# Mutating a minibinder against a Microdochium Ecp2 domain protein

The target is an Ecp2 effector protein domain-containing protein from Microdochium.

Target sequence: MQFFSILALAGSAAAAATAATHSPNPATDFSSGTVGVLSKFDDELFTMSRMQVMAVSAARVADDGSFTTCLPVYGGANATDCNIVIDNIAANTNDIGVAPGFCLNWWSGTCAARVCARGDDFVTLTDPYYEKASVIAGRLRGDPLKFCIPAQESAVVSDCQDYAGDCGVYRYYLQVRR

Starting minibinder: MKKLPNPFILRVDKSYTADEIYDKLIEELKKQAKENGDPDSASVAFDIVVGDKKYTFYFRLDNDELYQYFPKEKPK

Every structure and outcome here is predicted by a model, and none has been checked by experiment.

## Tyrosine 22 to valine, valine 50 to leucine

Predicted binding is much weaker than for the starting design. The binder's Tyr22, on the first helix, lies against target Ser39, Lys40 and Phe102, while its Val50, on the second strand, touches target Thr126. The candidate has no reliable placement. Valine may be too short to replace the ring, though either mutation could be responsible.

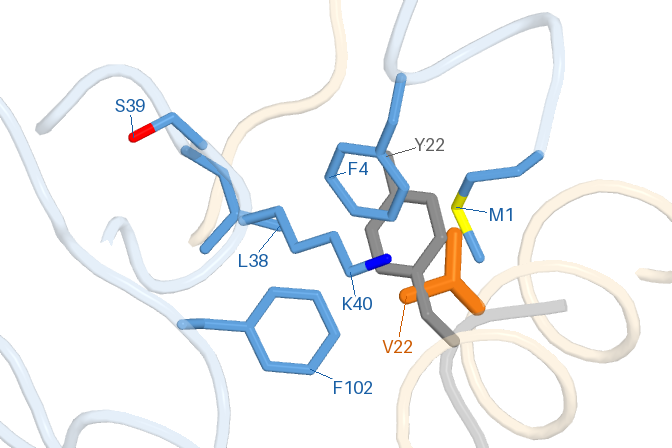
Tyrosine 22 to valine near target Ser39, Lys40 and Phe102, with the old side chain gray, the new one orange and target residues blue. Dashes in these pictures mark polar contacts in a single prediction; the discussion ignores those that don't recur across predictions.

## Tyrosine 55 to tryptophan, tyrosine 69 to phenylalanine

The predicted effect is negative. On the binder's third strand, Trp55 touches target Asp127 and Pro128 but loses tyrosine's hydrogen bond to Asp127. On the fourth, Phe69 presses more closely on target Val35. The binder shifts and loses backbone hydrogen bonds to target Val35 and Gly33, which may outweigh the added packing.

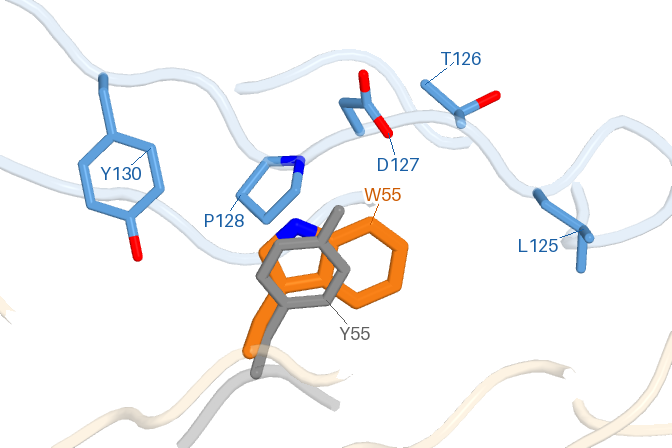
Tyrosine 55 to tryptophan beside target Asp127 and Pro128.

## Glutamine 68 to methionine, phenylalanine 70 to methionine

Predicted affinity decreases sharply, and the model cannot place the binder with confidence. The binder's Gln68 pairs backbones with target Val35 and Gly36 and also hydrogen-bonds to the backbone of target Gly97, a bond methionine's side chain cannot replace. The second mutation removes a loop ring resting on target Val35 and Asn94.

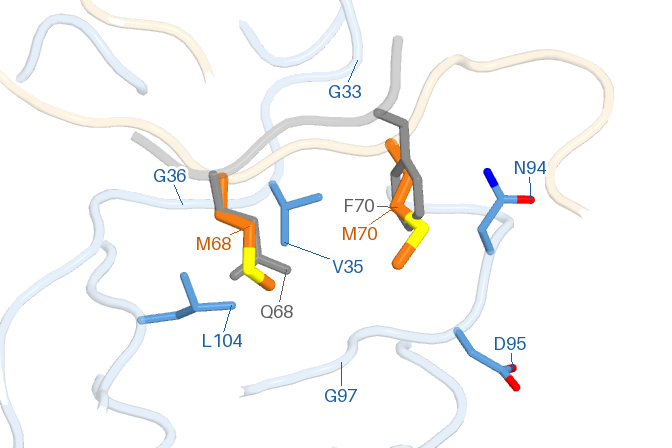
Glutamine 68 and phenylalanine 70 to methionine, near target Val35, Asn94 and Gly97.

## Aspartate 23 to tyrosine, phenylalanine 57 to methionine

This pair is computed to be strongly unfavorable, with no dependable binding arrangement. The binder's Asp23 only grazes target Lys40, whereas its Phe57, on the third strand, covers target Gly97, Val98, Ala99, Pro128 and Tyr130. Losing that broad, flat ring seems the likelier cause.

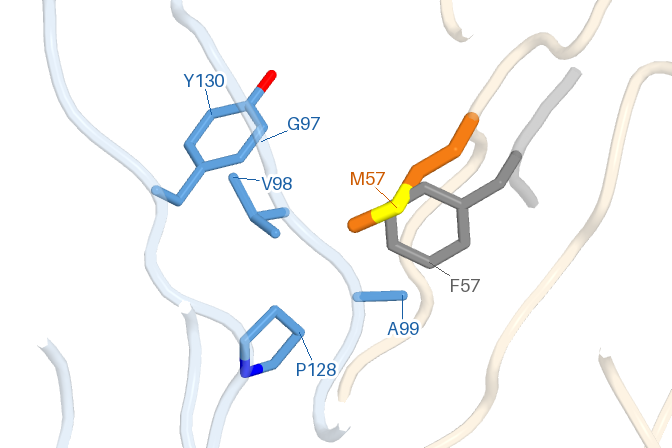
Phenylalanine 57 to methionine beside target Val98, Pro128 and Tyr130.

## Glutamate 65 to aspartate, tyrosine 69 to histidine

Predicted binding is essentially unchanged. On the binder's fourth strand, Asp65 gains contact with target Val37, while His69 remains as peripheral as tyrosine. A shift adds a backbone hydrogen bond to target Val123 but pulls the binder's Tyr22 off target Ser39 and its Leu25 off target Phe102. Gains and losses may cancel.

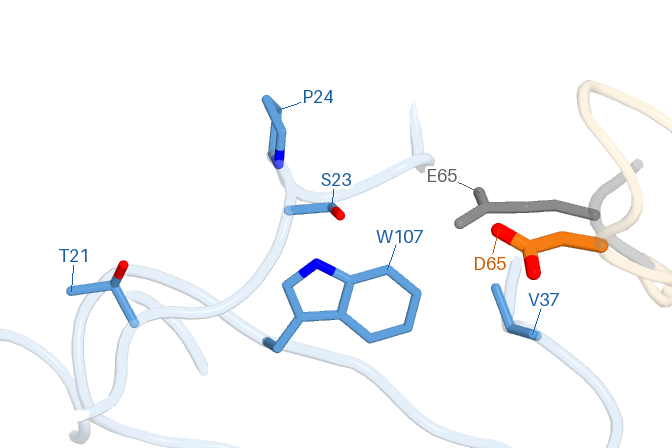
Glutamate 65 to aspartate near target Val37.

## Aspartate 19 to glutamate, phenylalanine 57 to methionine

The candidate is far inferior by the score, and its position is uncertain. Glutamate keeps the charge with which the binder's Asp19 forms a salt bridge to target Lys40. Met57 has now fared badly with two different partners, strengthening the inference that its ring is needed.

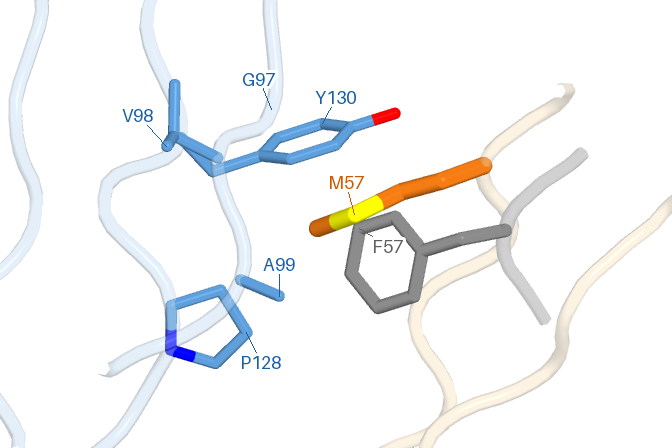
Phenylalanine 57 to methionine among target Gly97, Ala99 and Pro128.

## Tyrosine 22 to serine, phenylalanine 70 to lysine

The predicted effect is strongly negative, leaving no trustworthy complex. Serine is too small to cover target Phe102 as tyrosine does, and lysine puts a charge beside nonpolar target Val35. Either loss of aromatic packing could explain this.

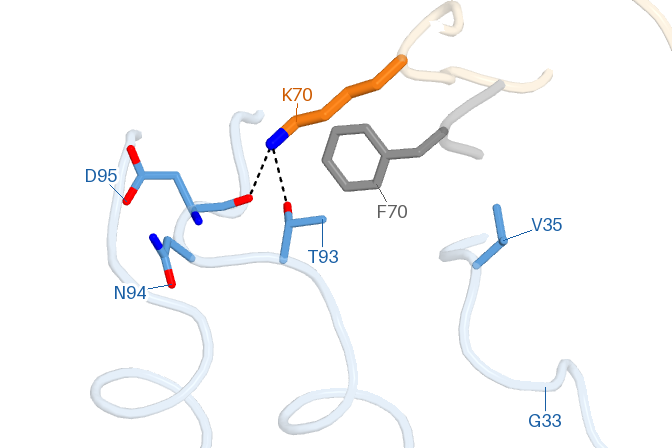
Phenylalanine 70 to lysine near target Val35 and Asn94.

## Phenylalanine 57 to threonine, phenylalanine 59 to leucine

Predicted binding is far weaker, and the model settles on no placement. These neighboring rings on the binder's third strand cover target Val98 and Leu38, respectively. Smaller side chains probably leave this hydrophobic surface poorly filled.

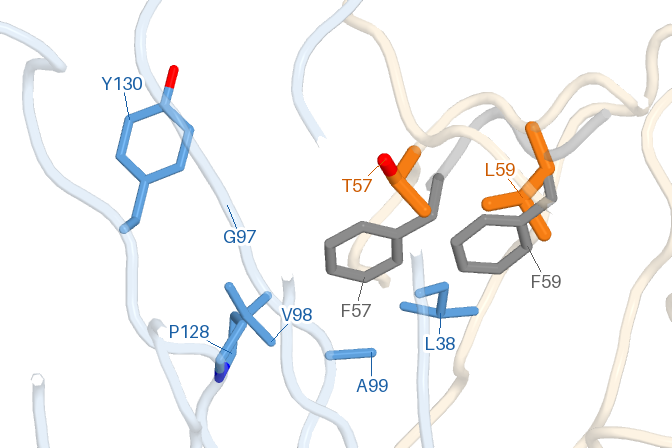
Phenylalanine 57 to threonine and phenylalanine 59 to leucine, near target Leu38, Val98 and Pro128.

## Alanine 18 to glycine, tyrosine 55 to tryptophan

Predicted affinity increases, and this candidate replaces the start as the working design. The binder shifts, and Gly18 on its first helix forms a backbone hydrogen bond with target Gly119, which alanine only touched. Removing the methyl group may allow a closer approach. Trp55 keeps contact with target Pro128 but again loses the Asp127 hydrogen bond. Its opposite outcome alongside Phe69 suggests the partner mutation matters.

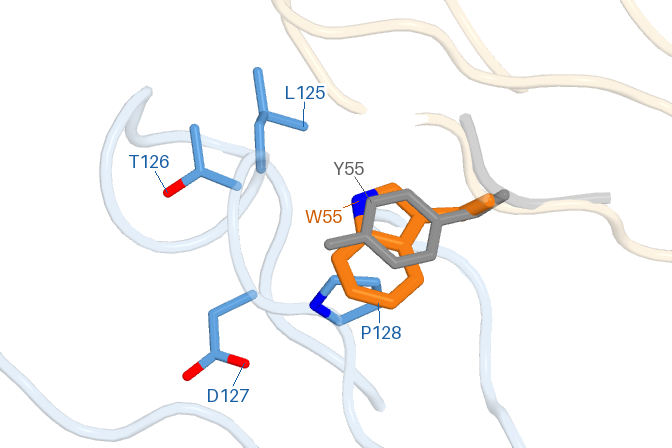
Tyrosine 55 to tryptophan beside target Asp127 and Pro128.

## Phenylalanine 59 to asparagine, tyrosine 69 to leucine

Against the new working design, this pair is computed to be very unfavorable, with no reliable placement. The binder's Tyr69 merely brushes the target, so the likelier problem is polar asparagine replacing a ring against hydrophobic target Leu38.

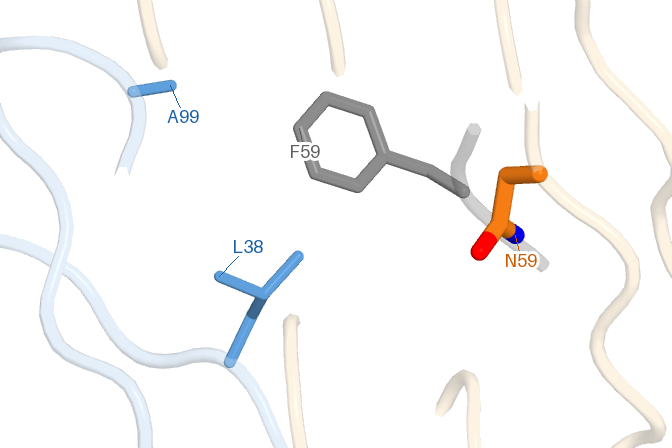
Phenylalanine 59 to asparagine near target Leu38 and Ala99, overlaid on the earlier design's pose.

## Leucine 25 to isoleucine, phenylalanine 70 to tyrosine

Predicted affinity decreases greatly. The binder's Ile25 still meets target Phe102, and its Tyr70 keeps its contacts with target Gly33 and Asn94, though not Val35. Such small differences do not explain the drop. Isoleucine, branched close to the backbone, may suit the helix less well.

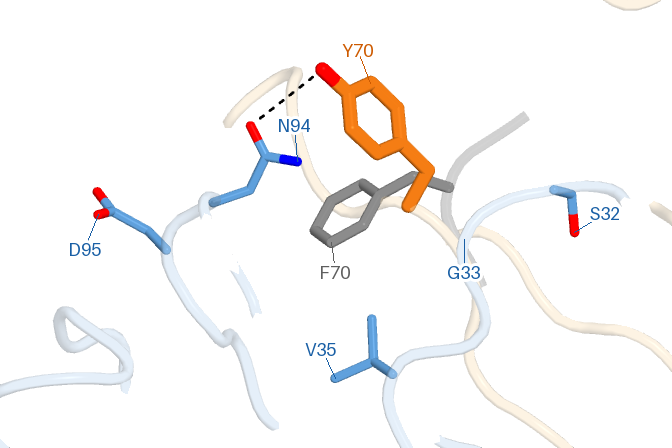
Phenylalanine 70 to tyrosine near target Gly33, Val35 and Asn94.

## Lysine 2 to glutamate, valine 50 to tyrosine

The candidate is superior by the score and becomes the working design. The contacts offer no explanation: binder position 2 has no steady contact with either charge, and Tyr50, like valine in the preceding design, only skims target Thr126.

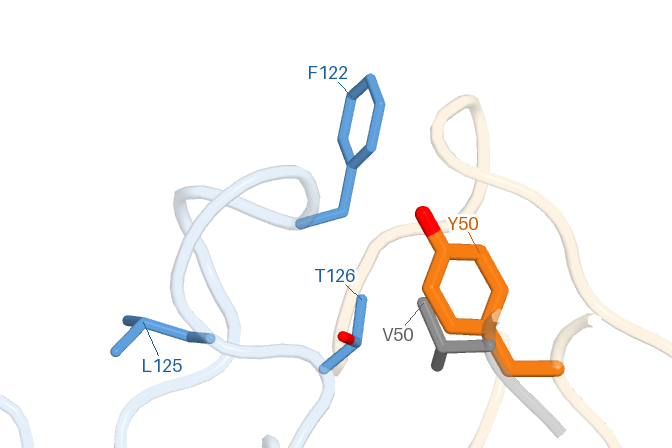
Valine 50 to tyrosine near target Leu125 and Thr126.

## Aspartate 19 to glycine, leucine 25 to arginine

Predicted binding is much weaker, and the binder's position becomes uncertain. Its Asp19 by now only grazes target Lys40, but glycine could loosen the helix. Arginine also puts a charge where leucine meets target Phe102.

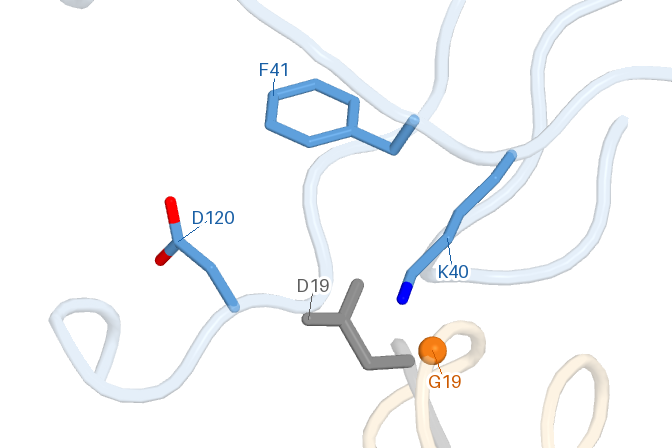
Aspartate 19 to glycine near target Lys40.

## Tyrosine 22 to tryptophan, leucine 25 to methionine

The predicted effect is positive, and both mutations enter the working design. The binder's Trp22 keeps target Ser39, Lys40 and Phe102 and also reaches Leu38, while Met25 stays against Phe102. The larger ring plausibly fills this patch better, although its contribution cannot be separated from methionine's. The binder's Tyr67 loses contact with target Pro26.

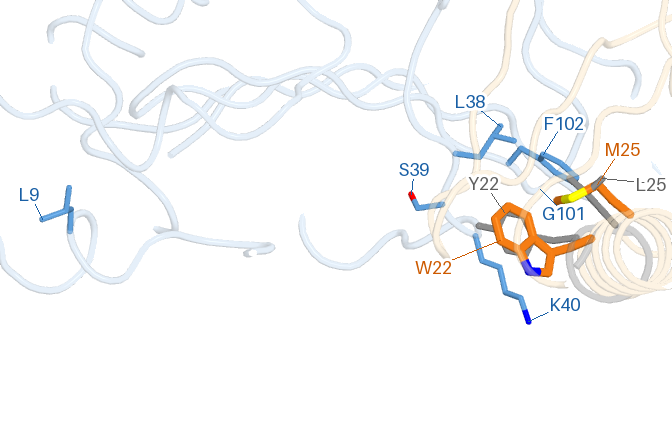
Tyrosine 22 to tryptophan and leucine 25 to methionine, around target Leu38, Lys40 and Phe102.

## Tryptophan 55 to tyrosine, phenylalanine 59 to leucine

Predicted affinity decreases steeply, with no credible placement. In the working design, Trp55 covers target Asp127, Pro128 and Tyr130, and Phe59 spans target Leu38 and Phe102. Tyr55 was workable in the starting design, so suspicion falls more on Leu59.

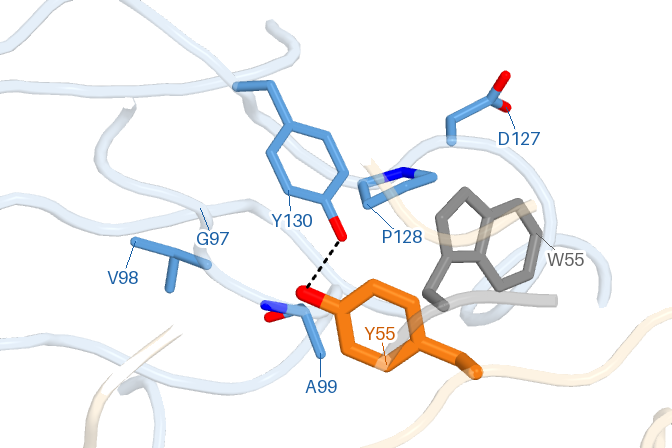
Tryptophan 55 to tyrosine beside target Asp127, Pro128 and Tyr130.

## Aspartate 13 to glutamate, phenylalanine 70 to tyrosine

The predicted effect is neutral, so the working design stays. In a binder loop, Glu13 loses aspartate's faint contact with target Leu125. The binder's Tyr70 keeps phenylalanine's contacts and adds a hydrogen bond to the backbone of target Asp95. This tolerance hints that Ile25 caused the earlier drop, although the surrounding sequence has changed.

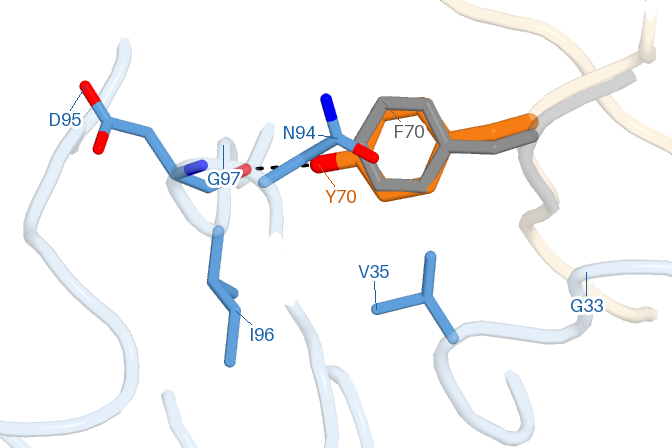
Phenylalanine 70 to tyrosine near target Val35, Asn94 and Asp95.

## The final design

The best design carries Glu2, Gly18, Trp22, Met25, Tyr50 and Trp55. Its predicted binding is far stronger than the start's, and its interface is modelled with confidence.

Final sequence: MEKLPNPFILRVDKSYTGDEIWDKMIEELKKQAKENGDPDSASVAFDIVYGDKKWTFYFRLDNDELYQYFPKEKPK

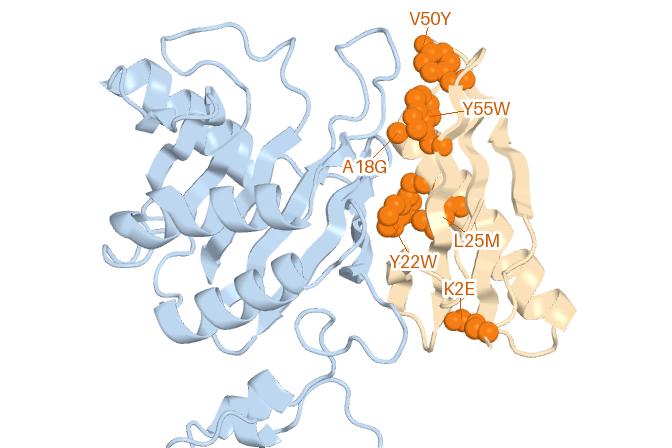
The final complex, with the target pale blue, the binder pale orange and side chains that differ from the start as orange spheres.

## What this target wants from a binder

The predictions favor a binder whose residues 66, 68 and 70 pair backbones with the target stretch from Gly33 to Leu38, with glutamine at 68 also reaching target Gly97. Aromatic side chains supply much of the packing: Phe57 over target Gly97 to Ala99, Phe59 on target Leu38, Trp55 by target Pro128, and phenylalanine or tyrosine at 70 by target Val35.

On the binder's helix, they favor a large ring at 22 and methionine or leucine at 25, both against target Phe102. Glycine at 18 accompanies a gain. At the margins, the binder's Val12, Lys14 and Ile21 meet target Leu125, and its Lys53 forms a salt bridge with target Asp127.

The predictions argue against removing the rings at binder positions 22, 57, 59 or 70, replacing Gln68 with methionine, or putting isoleucine or arginine at 25. Because all mutations come in pairs, each of these preferences remains an inference.